Designing a minibinder against an arthropod peptidase C1A papain C-terminal domain-containing protein

Target sequence: MFLLQDGYCHVDNVTLVTTIKDWVDVTPNNEIALRLAIFKYGPVSVVIDASQKSFSFYSHGVYFEPNCKNKIYQMNHAVLVVGYGTFNGQRYWLVKNSWSNRWGNDGYVLMSSRDNNCGVENAPAYVLI

Starting binder sequence: SSEEEEINEENAEKLLDDFRKALRKGKIKNLKEYKKYKKKLFAKYPLSKKFKKRAEFLMKQFAKQRDPDMLSEEEQQ

Co-folded model of the target and the binder:
């Protein structure tokens, strides 16, 4: 679901990327709004609490951390949401982390959407190309 | 848990909200405007050292979301 990727790869990629010019907030703290933004526009930039040890050692499954902070002023890490789904009855965000493809599940984590865990929904934004 | 912590939390939230509104309105487009607006917001919303550091990290992330090159000289320092 990377409409931006497919729609731009045909031209001088550096020039076109640097001239694209609208930045759009997704409605904060709204799971439905974030899903719609991902579906319609592709990847969405978010900030999260990535400071819990369980996040650093994540390997599989849907990540839910009861101690994770979820207020905007507590966020400490920027990542990209590239999808969403449900696994064993748990709704999740598919998140690409910026640490390495060796971290997590090939560089990805399924982050529970339950109660805005880790603040994924606090301040989503995307760029229109 | 103290009254001081709650004041800092409220101020940080208001500061970040105002910063994101300024980004939406196009008032912050380059490093010079970022520095000016950051100074204005820290004056308007007093924060302890801890909260100020976190707020600055977040303002940088929101600015980069808007324009990856907005802060390029600051990042090189």
């Amino acid at each position: 679901m990377f409409l931006l990727q497919d729609g731009y790869c045909h031209v001088d990629n550096v020039t076109l990327v640097t001239t694209i010019k609208d930045w759009v907030d997704v409605t904060p703290n709204n799971e439905i709004a974030l899903r719609l933004a991902i579906f319609k526009y592709g990847p969405v930039s978010v900030v999260i609490d990535a400071s819990q040890k369980s996040f650093s050692f994540y390997s599989h499954g849907v990540y839910f951390e009861p101690n994770c902070k979820n207020k905007i002023y507590q966020m400490n890490h920027a990542v990209l949401v590239v999808g969403y789904g449900t696994f064993n009855g748990q709704r999740y965000w598919l998140v690409k982390n910026s640490w390495s493809n060796r971290w997590g599940n090939d560089g990805y984590v399924l982050m529970s959407s339950r109660d805005n865990n880790c603040g994924v929904e606090n301040a989503p934004a995307y760029v229109l190309i | 848990s103290s009254e001081e912590e709650e004041i800092n939390e409220e101020n940080a939230e208001k500061l970040l909200d105002d910063f994101r509104k300024a980004l939406r309105k196009g008032k912050i487009k380059n490093l010079k405007e970022y520095k000016k607006y950051k100074k204005k917001l820290f004056a308007k919303y007093p924060l302890s050292k801890k909260f100020k550091k976190r707020a600055e990290f977040l303002m940088k992330q929101f600015a980069k979301q808007r324009d990856p090159d907005m802060l390029s000289e600051e990042e090189q320092q």

All structures and outcomes here were computed, not measured, with each effect resting on a model's assessment of the predicted interface.

The first step changed binder Leu23 to Thr, Phe57 to Met, Leu58 to Gly and Gln61 to Asn. On the target, Leu23 had touched Trp23, Phe57 had lain against Asn76 and His77, Leu58 against Val47, Tyr73 and Met75, and Gln61 against Ala78. The variant was a far poorer predicted binder than the start, and the model could not place it reliably. Shrinking four contact residues at once probably removed too much packing surface.

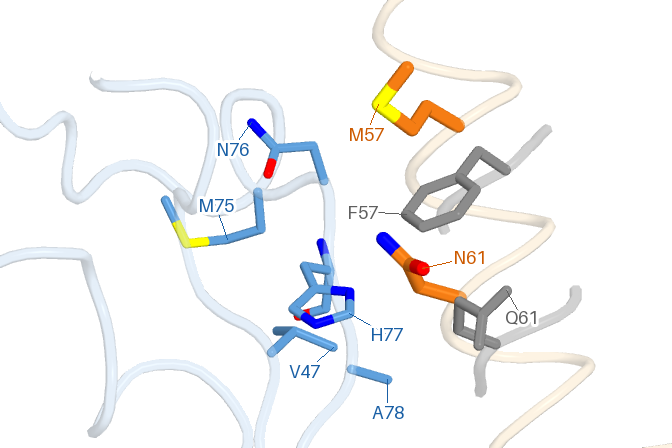
Gln61 to Asn and Phe57 to Met near target Val47 and Met75 to Ala78, with old side chains gray, new ones orange and target residues blue. Each close-up shows one of several predicted models, with close polar atoms joined by dashes; the text counts only contacts that most of the models share.

The second step took the starting binder's Leu16 to Ile, Arg54 to Lys, Gln65 to Leu and Asp69 to Trp. Leu16 had contacted target Ile72 and Tyr73, Arg54 had hydrogen bonded to the backbone of Gln74, and Gln65 to Ser45, while Asp69 had no lasting partner. This design ranked worse. Leu65 spread over target Trp23, Ser45, Ala125 and Val127, but Ile16 lost Ile72 and Lys54 only grazed Tyr73. The added hydrophobic contact apparently did not repay the lost packing and the two original hydrogen bonds.

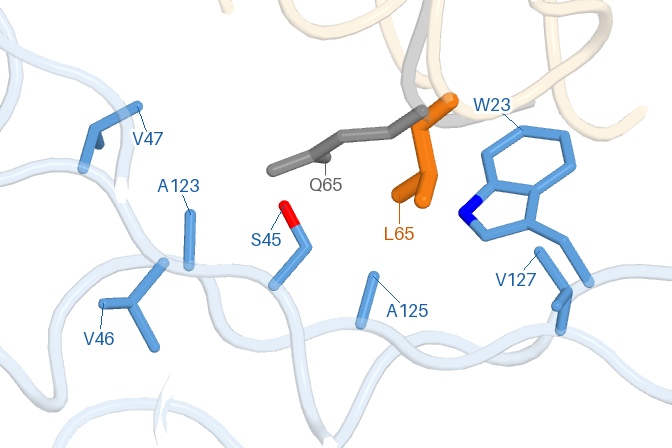
Gln65 to Leu beside target Trp23, Ser45, Ala125 and Val127.

Next, in the binder's first helix, Glu13 went to Lys and Leu16 to Phe. Glu13 had only brushed target Ile72 and Tyr73, whereas Leu16 had rested on both. The result was a predicted loss. Lys13 found no stable partner, Phe16 reached only Tyr73, and binder Arg54 lost its backbone hydrogen bond, suggesting that the larger ring fitted poorly in this setting.

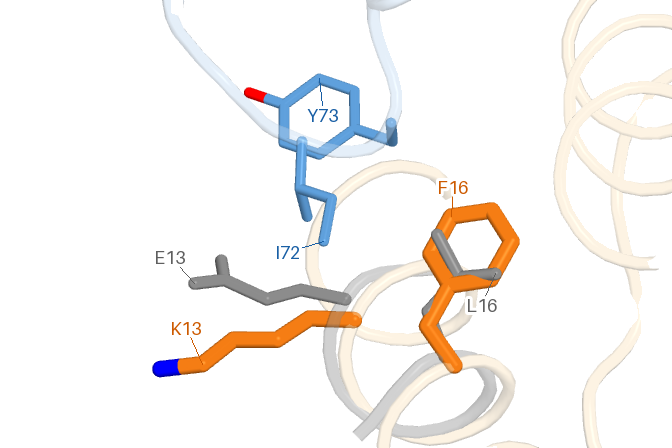
Leu16 to Phe and Glu13 to Lys beside target Ile72 and Tyr73.

The fourth step changed binder Ala12 to Ser and Gln65 to Arg. Ala12 had sat against target Tyr73, and Gln65, in the third helix, against Ser45. By the model, this variant was far more likely to bind, and it became the current lead. Ser12 kept the Tyr73 contact, while Arg65 lay against target Trp23 and Ala125 and hydrogen bonded to the backbones of Ser45 and Ala123. Arginine offers both a long stem for packing and a tip that donates hydrogen bonds to carbonyl oxygens. That makes it the likelier cause, although it was not tested alone.

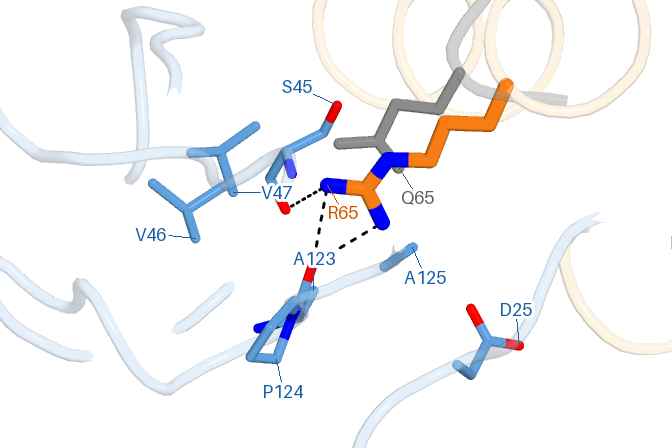
Gln65 to Arg among target Ser45, Ala123 and Ala125.

In that lead, Glu9 was changed to Ile and Phe57 to Asp. Glu9 had touched target Tyr73, and Phe57 had covered Asn76 and His77. The variant ranked far worse. Ile9 still met Tyr73, but Asp57 held no lasting contact, and binder Arg65 lost target Ala125. A short, charged side chain was probably a poor replacement for a broad ring.

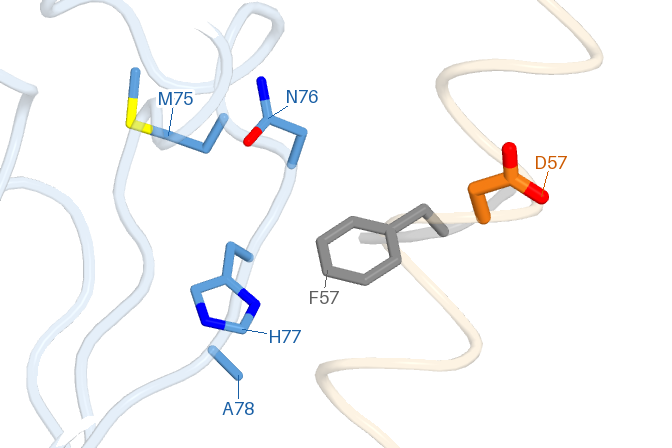
Phe57 to Asp near target Met75, Asn76, His77 and Ala78.

The sixth step repeated Glu13 to Lys and Leu16 to Phe, now in the binder carrying Ser12 and Arg65. Here Glu13 had rested on target Tyr73, and Leu16 on Ile72 and Tyr73. This time the pair gave a predicted gain and was carried forward. Lys13 touched Tyr73, and Phe16 held both Ile72 and Tyr73. Binder Arg54 gained a hydrogen bond to the Tyr73 backbone and contact with Met75, and Phe57 reached Val47, although the salt bridge from binder Arg20 to target Asp25 disappeared. The earlier substitutions may have seated the binder so that the ring could fit. The same pair can evidently have opposite effects in different backgrounds.

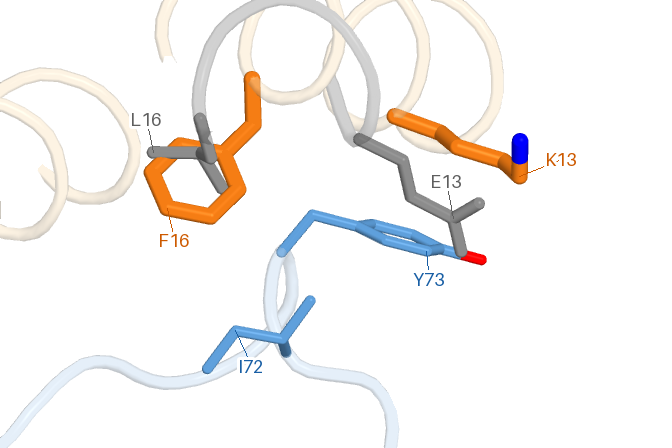
Leu16 to Phe and Glu13 to Lys with target Ile72 and Tyr73.

The new lead then received Glu9 to Ser, Arg20 to Met, Arg54 to Thr and Arg65 to His. Glu9 and Arg20 had hardly touched the target. Arg54 had bonded to the backbone of target Tyr73 and lain along Gln74, Met75 and Asn76, while Arg65 had bonded to the Ala123 backbone and touched Trp23 and Ala125. A large predicted loss followed, with no trustworthy placement of the binder. Threonine and histidine were probably too short to reproduce the two backbone bonds.

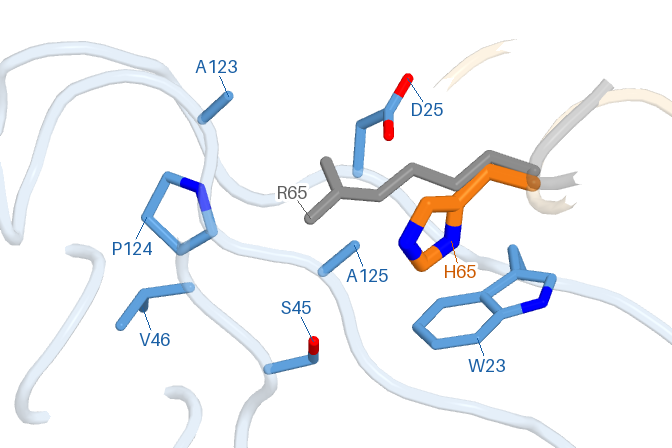
Arg65 to His, overlaid on the earlier design's pose, near target Trp23, Ala123 and Ala125.

The eighth step changed binder Arg65 to Phe and Pro68 to Gly. Arg65 had engaged target Trp23, Ala123 and Ala125, while Pro68, in a loop, had skimmed Ile20 and Trp23. This was a far poorer predicted binder, and its position was uncertain. Phenylalanine's side chain cannot donate arginine's hydrogen bond, and glycine may also have loosened the loop.

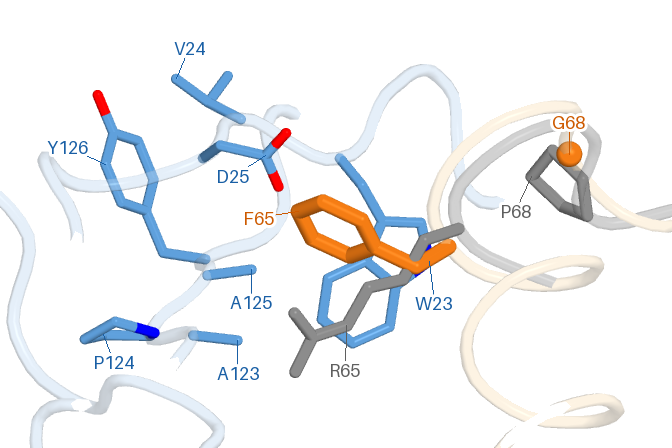
Arg65 to Phe and Pro68 to Gly, overlaid on the earlier design's pose, near target Trp23 and Ala123 to Tyr126.

The following step combined Glu9 to Leu, Phe57 to His, Leu58 to Thr and Phe62 to Leu. On the target, Glu9 had grazed Tyr73 and Gln74, Phe57 had spanned Val47 and Met75 through Ala78, Leu58 had met Tyr73 and Met75, and Phe62 had met Ile72 and Ala123. The variant ranked about the same, so the current lead stayed. In a shifted pose, His57 scarcely reached Met75, but Thr58 hydrogen bonded to the backbones of Ile72, Tyr73 and Met75. Leu9 touched Tyr73, Leu62 touched Val47, and binder Arg24 formed a salt bridge with target Asp25. These contacts plausibly offset the lost ring packing and Arg54's lost hydrogen bond.

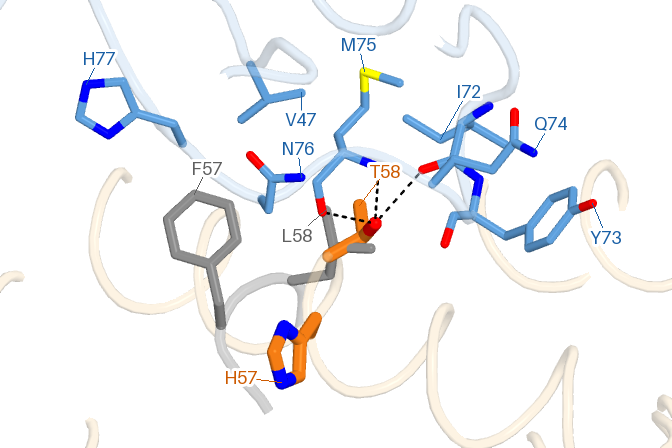
Leu58 to Thr and Phe57 to His beside target Val47 and Ile72 to His77.

The tenth step changed binder Glu9 to Leu, Ser12 to Thr, Lys13 to Ser and Phe57 to Met. The first three had bordered target Tyr73, with only Lys13 firmly against it, and Phe57 had covered Val47 and Met75 through Ala78. The model made this variant far less likely to bind and gave it no dependable pose. Giving up the Phe57 ring while shortening Lys13 may have weakened the hold of both helices.

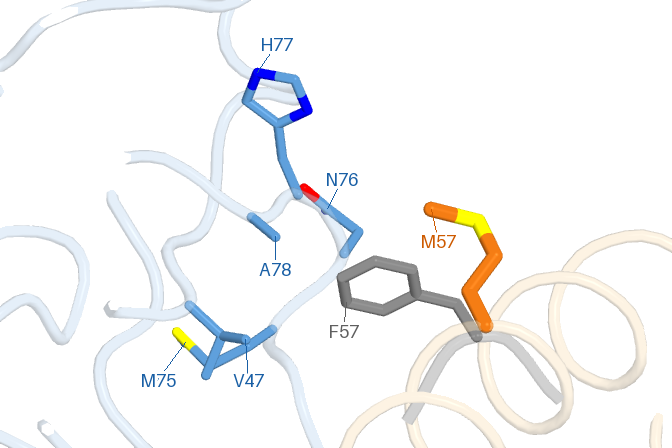
Phe57 to Met, overlaid on the earlier design's pose, near target Val47 and Met75 to Ala78.

Then binder Phe16 went to Met and Phe57 to Met. Phe16 had lain on target Ile72 and Tyr73, and Phe57 across Val47 and Met75 through Ala78. The design ranked far worse. Met16 made only glancing contact with Tyr73, and Met57 kept just Asn76 and His77. Although hydrophobic, a slender, flexible methionine apparently could not cover what a flat ring had covered.

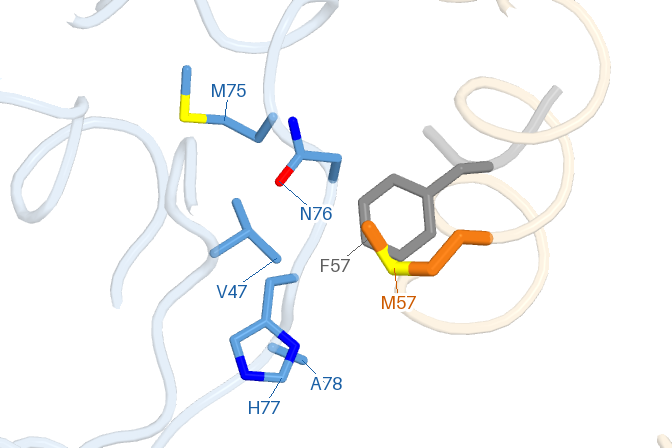
Phe57 to Met beside target Val47, Met75, Asn76, His77 and Ala78.

The twelfth step changed binder Leu31 to Pro, Ala43 to Lys, Gln61 to Val and Asp69 to Asn. Only Gln61 had approached the target, lightly touching Val47 and Ala78. The variant was a better predicted binder and became the current lead with all four substitutions. Val61 settled against target Val47, a natural pairing of small hydrophobic side chains, while the other three stayed clear of the interface. Val61 is the visible explanation, but indirect effects of the others cannot be excluded.

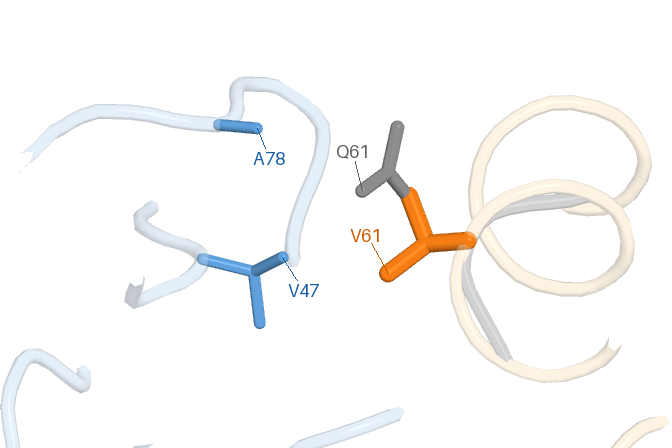
Gln61 to Val next to target Val47 and Ala78.

From this lead, Glu9 went to Gln and Arg65 to Gln. Glu9 had touched target Gln74, and Arg65 had retained its contacts with Trp23, Ala123 and Ala125. The predicted loss was large, and no convincing pose emerged. Shorter, neutral glutamine probably could not replace arginine's reach, though the starting design had docked with Gln65, so context or the substitution at position 9 may also have mattered.

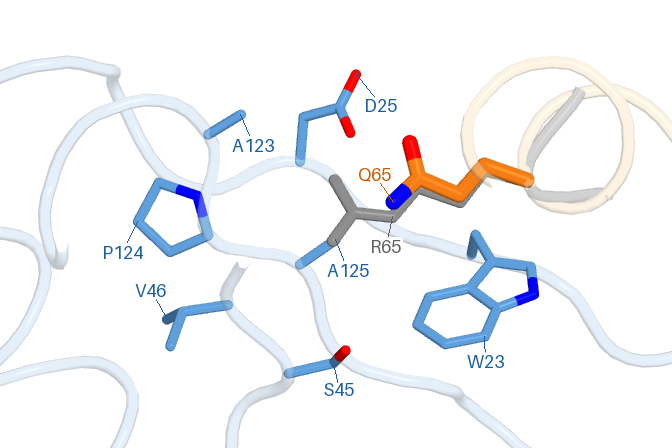
Arg65 to Gln, overlaid on the earlier design's pose, near target Trp23, Ser45, Ala123 and Ala125.

The fourteenth step changed binder Phe57 to Leu and Phe62 to Tyr. Phe57 had spanned target Val47 and Met75 through Ala78, and Phe62 had rested on Ile72 and Ala123. By the model, the variant was less likely to bind. Tyr62 preserved both contacts, whereas Leu57 kept only Asn76, pointing to the smaller side chain at 57 as the likelier cost.

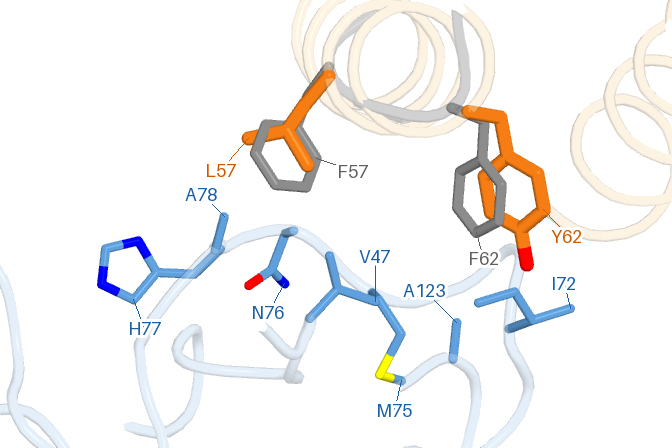
Phe57 to Leu and Phe62 to Tyr near target Val47, Ile72, Asn76 and Ala123.

Next came binder Arg54 to Met and Pro68 to Thr. Arg54 had bonded to the backbone of target Tyr73 and run along Gln74, Met75 and Asn76, while Pro68 had just brushed Lys21. This design ranked far worse. Met54 touched only Asn76, Thr68 had no persistent contact, and binder Phe16 slipped off target Tyr73. Methionine has no side-chain hydrogen bond donor, which may have left this target loop less securely held.

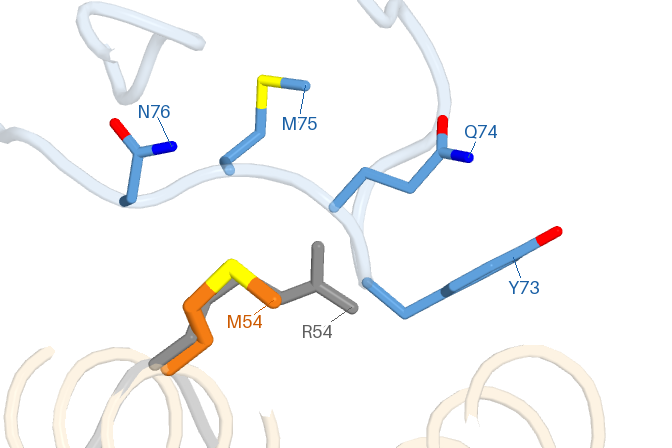
Arg54 to Met beside target Tyr73, Gln74, Met75 and Asn76.

The sixteenth step paired binder Arg54 to Met with Arg65 to Glu. These arginines had bonded to the backbones of target Tyr73 and Ala123, respectively. The variant was a far poorer predicted binder and could not be positioned with confidence. Both donors were gone, and glutamate would presumably face the target's carbonyl oxygen with an unfavorable negative charge.

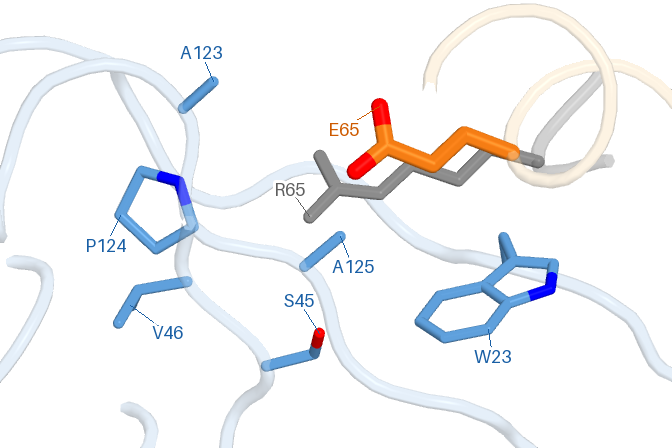
Arg65 to Glu, overlaid on the earlier design's pose, near target Trp23, Ala123 and Ala125.

Another step changed binder Lys13 to Asn and Arg65 to Ile. Lys13 had leaned on target Tyr73, and Arg65 had engaged Trp23, Ala123 and Ala125. The outcome was a large predicted loss. The binder shifted, Asn13 only skimmed Ile72 and Tyr73, and Ile65 touched Trp23 and Ser45 without a hydrogen bond. As with Leu65, hydrophobic contact alone seemed insufficient here.

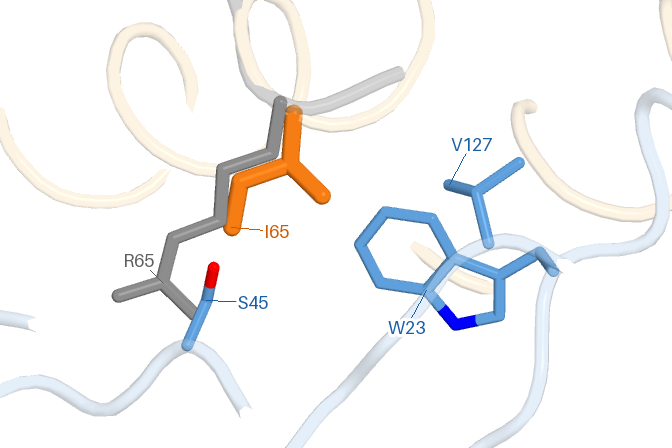
Arg65 to Ile, with the old binder overlaid on the new pose, near target Trp23, Ser45 and Val127.

The best design overall came from the twelfth step. It ranked far better than the start, had a confidently predicted interface, and carried Ser12, Lys13, Phe16, Pro31, Lys43, Val61, Arg65 and Asn69.

Final binder sequence: SSEEEEINEENSKKLFDDFRKALRKGKIKNPKEYKKYKKKLFKKYPLSKKFKKRAEFLMKVFAKRRDPNMLSEEEQQ

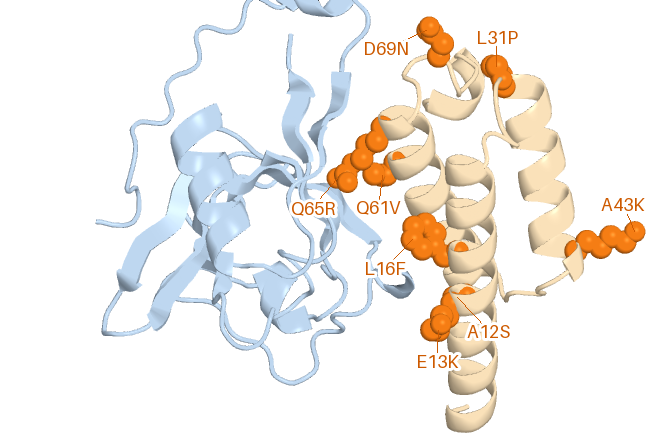
The final complex, with the target pale blue, the binder pale orange and side chains that differ from the start as orange spheres.

For this target, the predictions favor a binder whose first and third helices hold the stretch from Ile72 to Ala78. They favor arginine at binder positions 54 and 65, combining long-reaching packing with hydrogen bonds to the backbones of target Tyr73 and Ala123. They favor phenylalanine at 57, across target Val47 and Met75 through Ala78, and, with Ser12 and Arg65 present, Phe16 and Lys13 against target Tyr73. Binder Leu58, Val61 and Phe62 supply hydrophobic packing on target Tyr73, Met75, Val47, Ile72 and Ala123, with Glu9 touching Gln74 at the edge.

Because every step combined substitutions, these preferences remain inferences. The predictions argue against replacing either arginine with a shorter, purely hydrophobic or acidic side chain, and against methionine in place of the rings at 16 and 57. Giving up Phe57 broke even only once, when a shifted pose brought new contacts, including backbone hydrogen bonds from binder Thr58.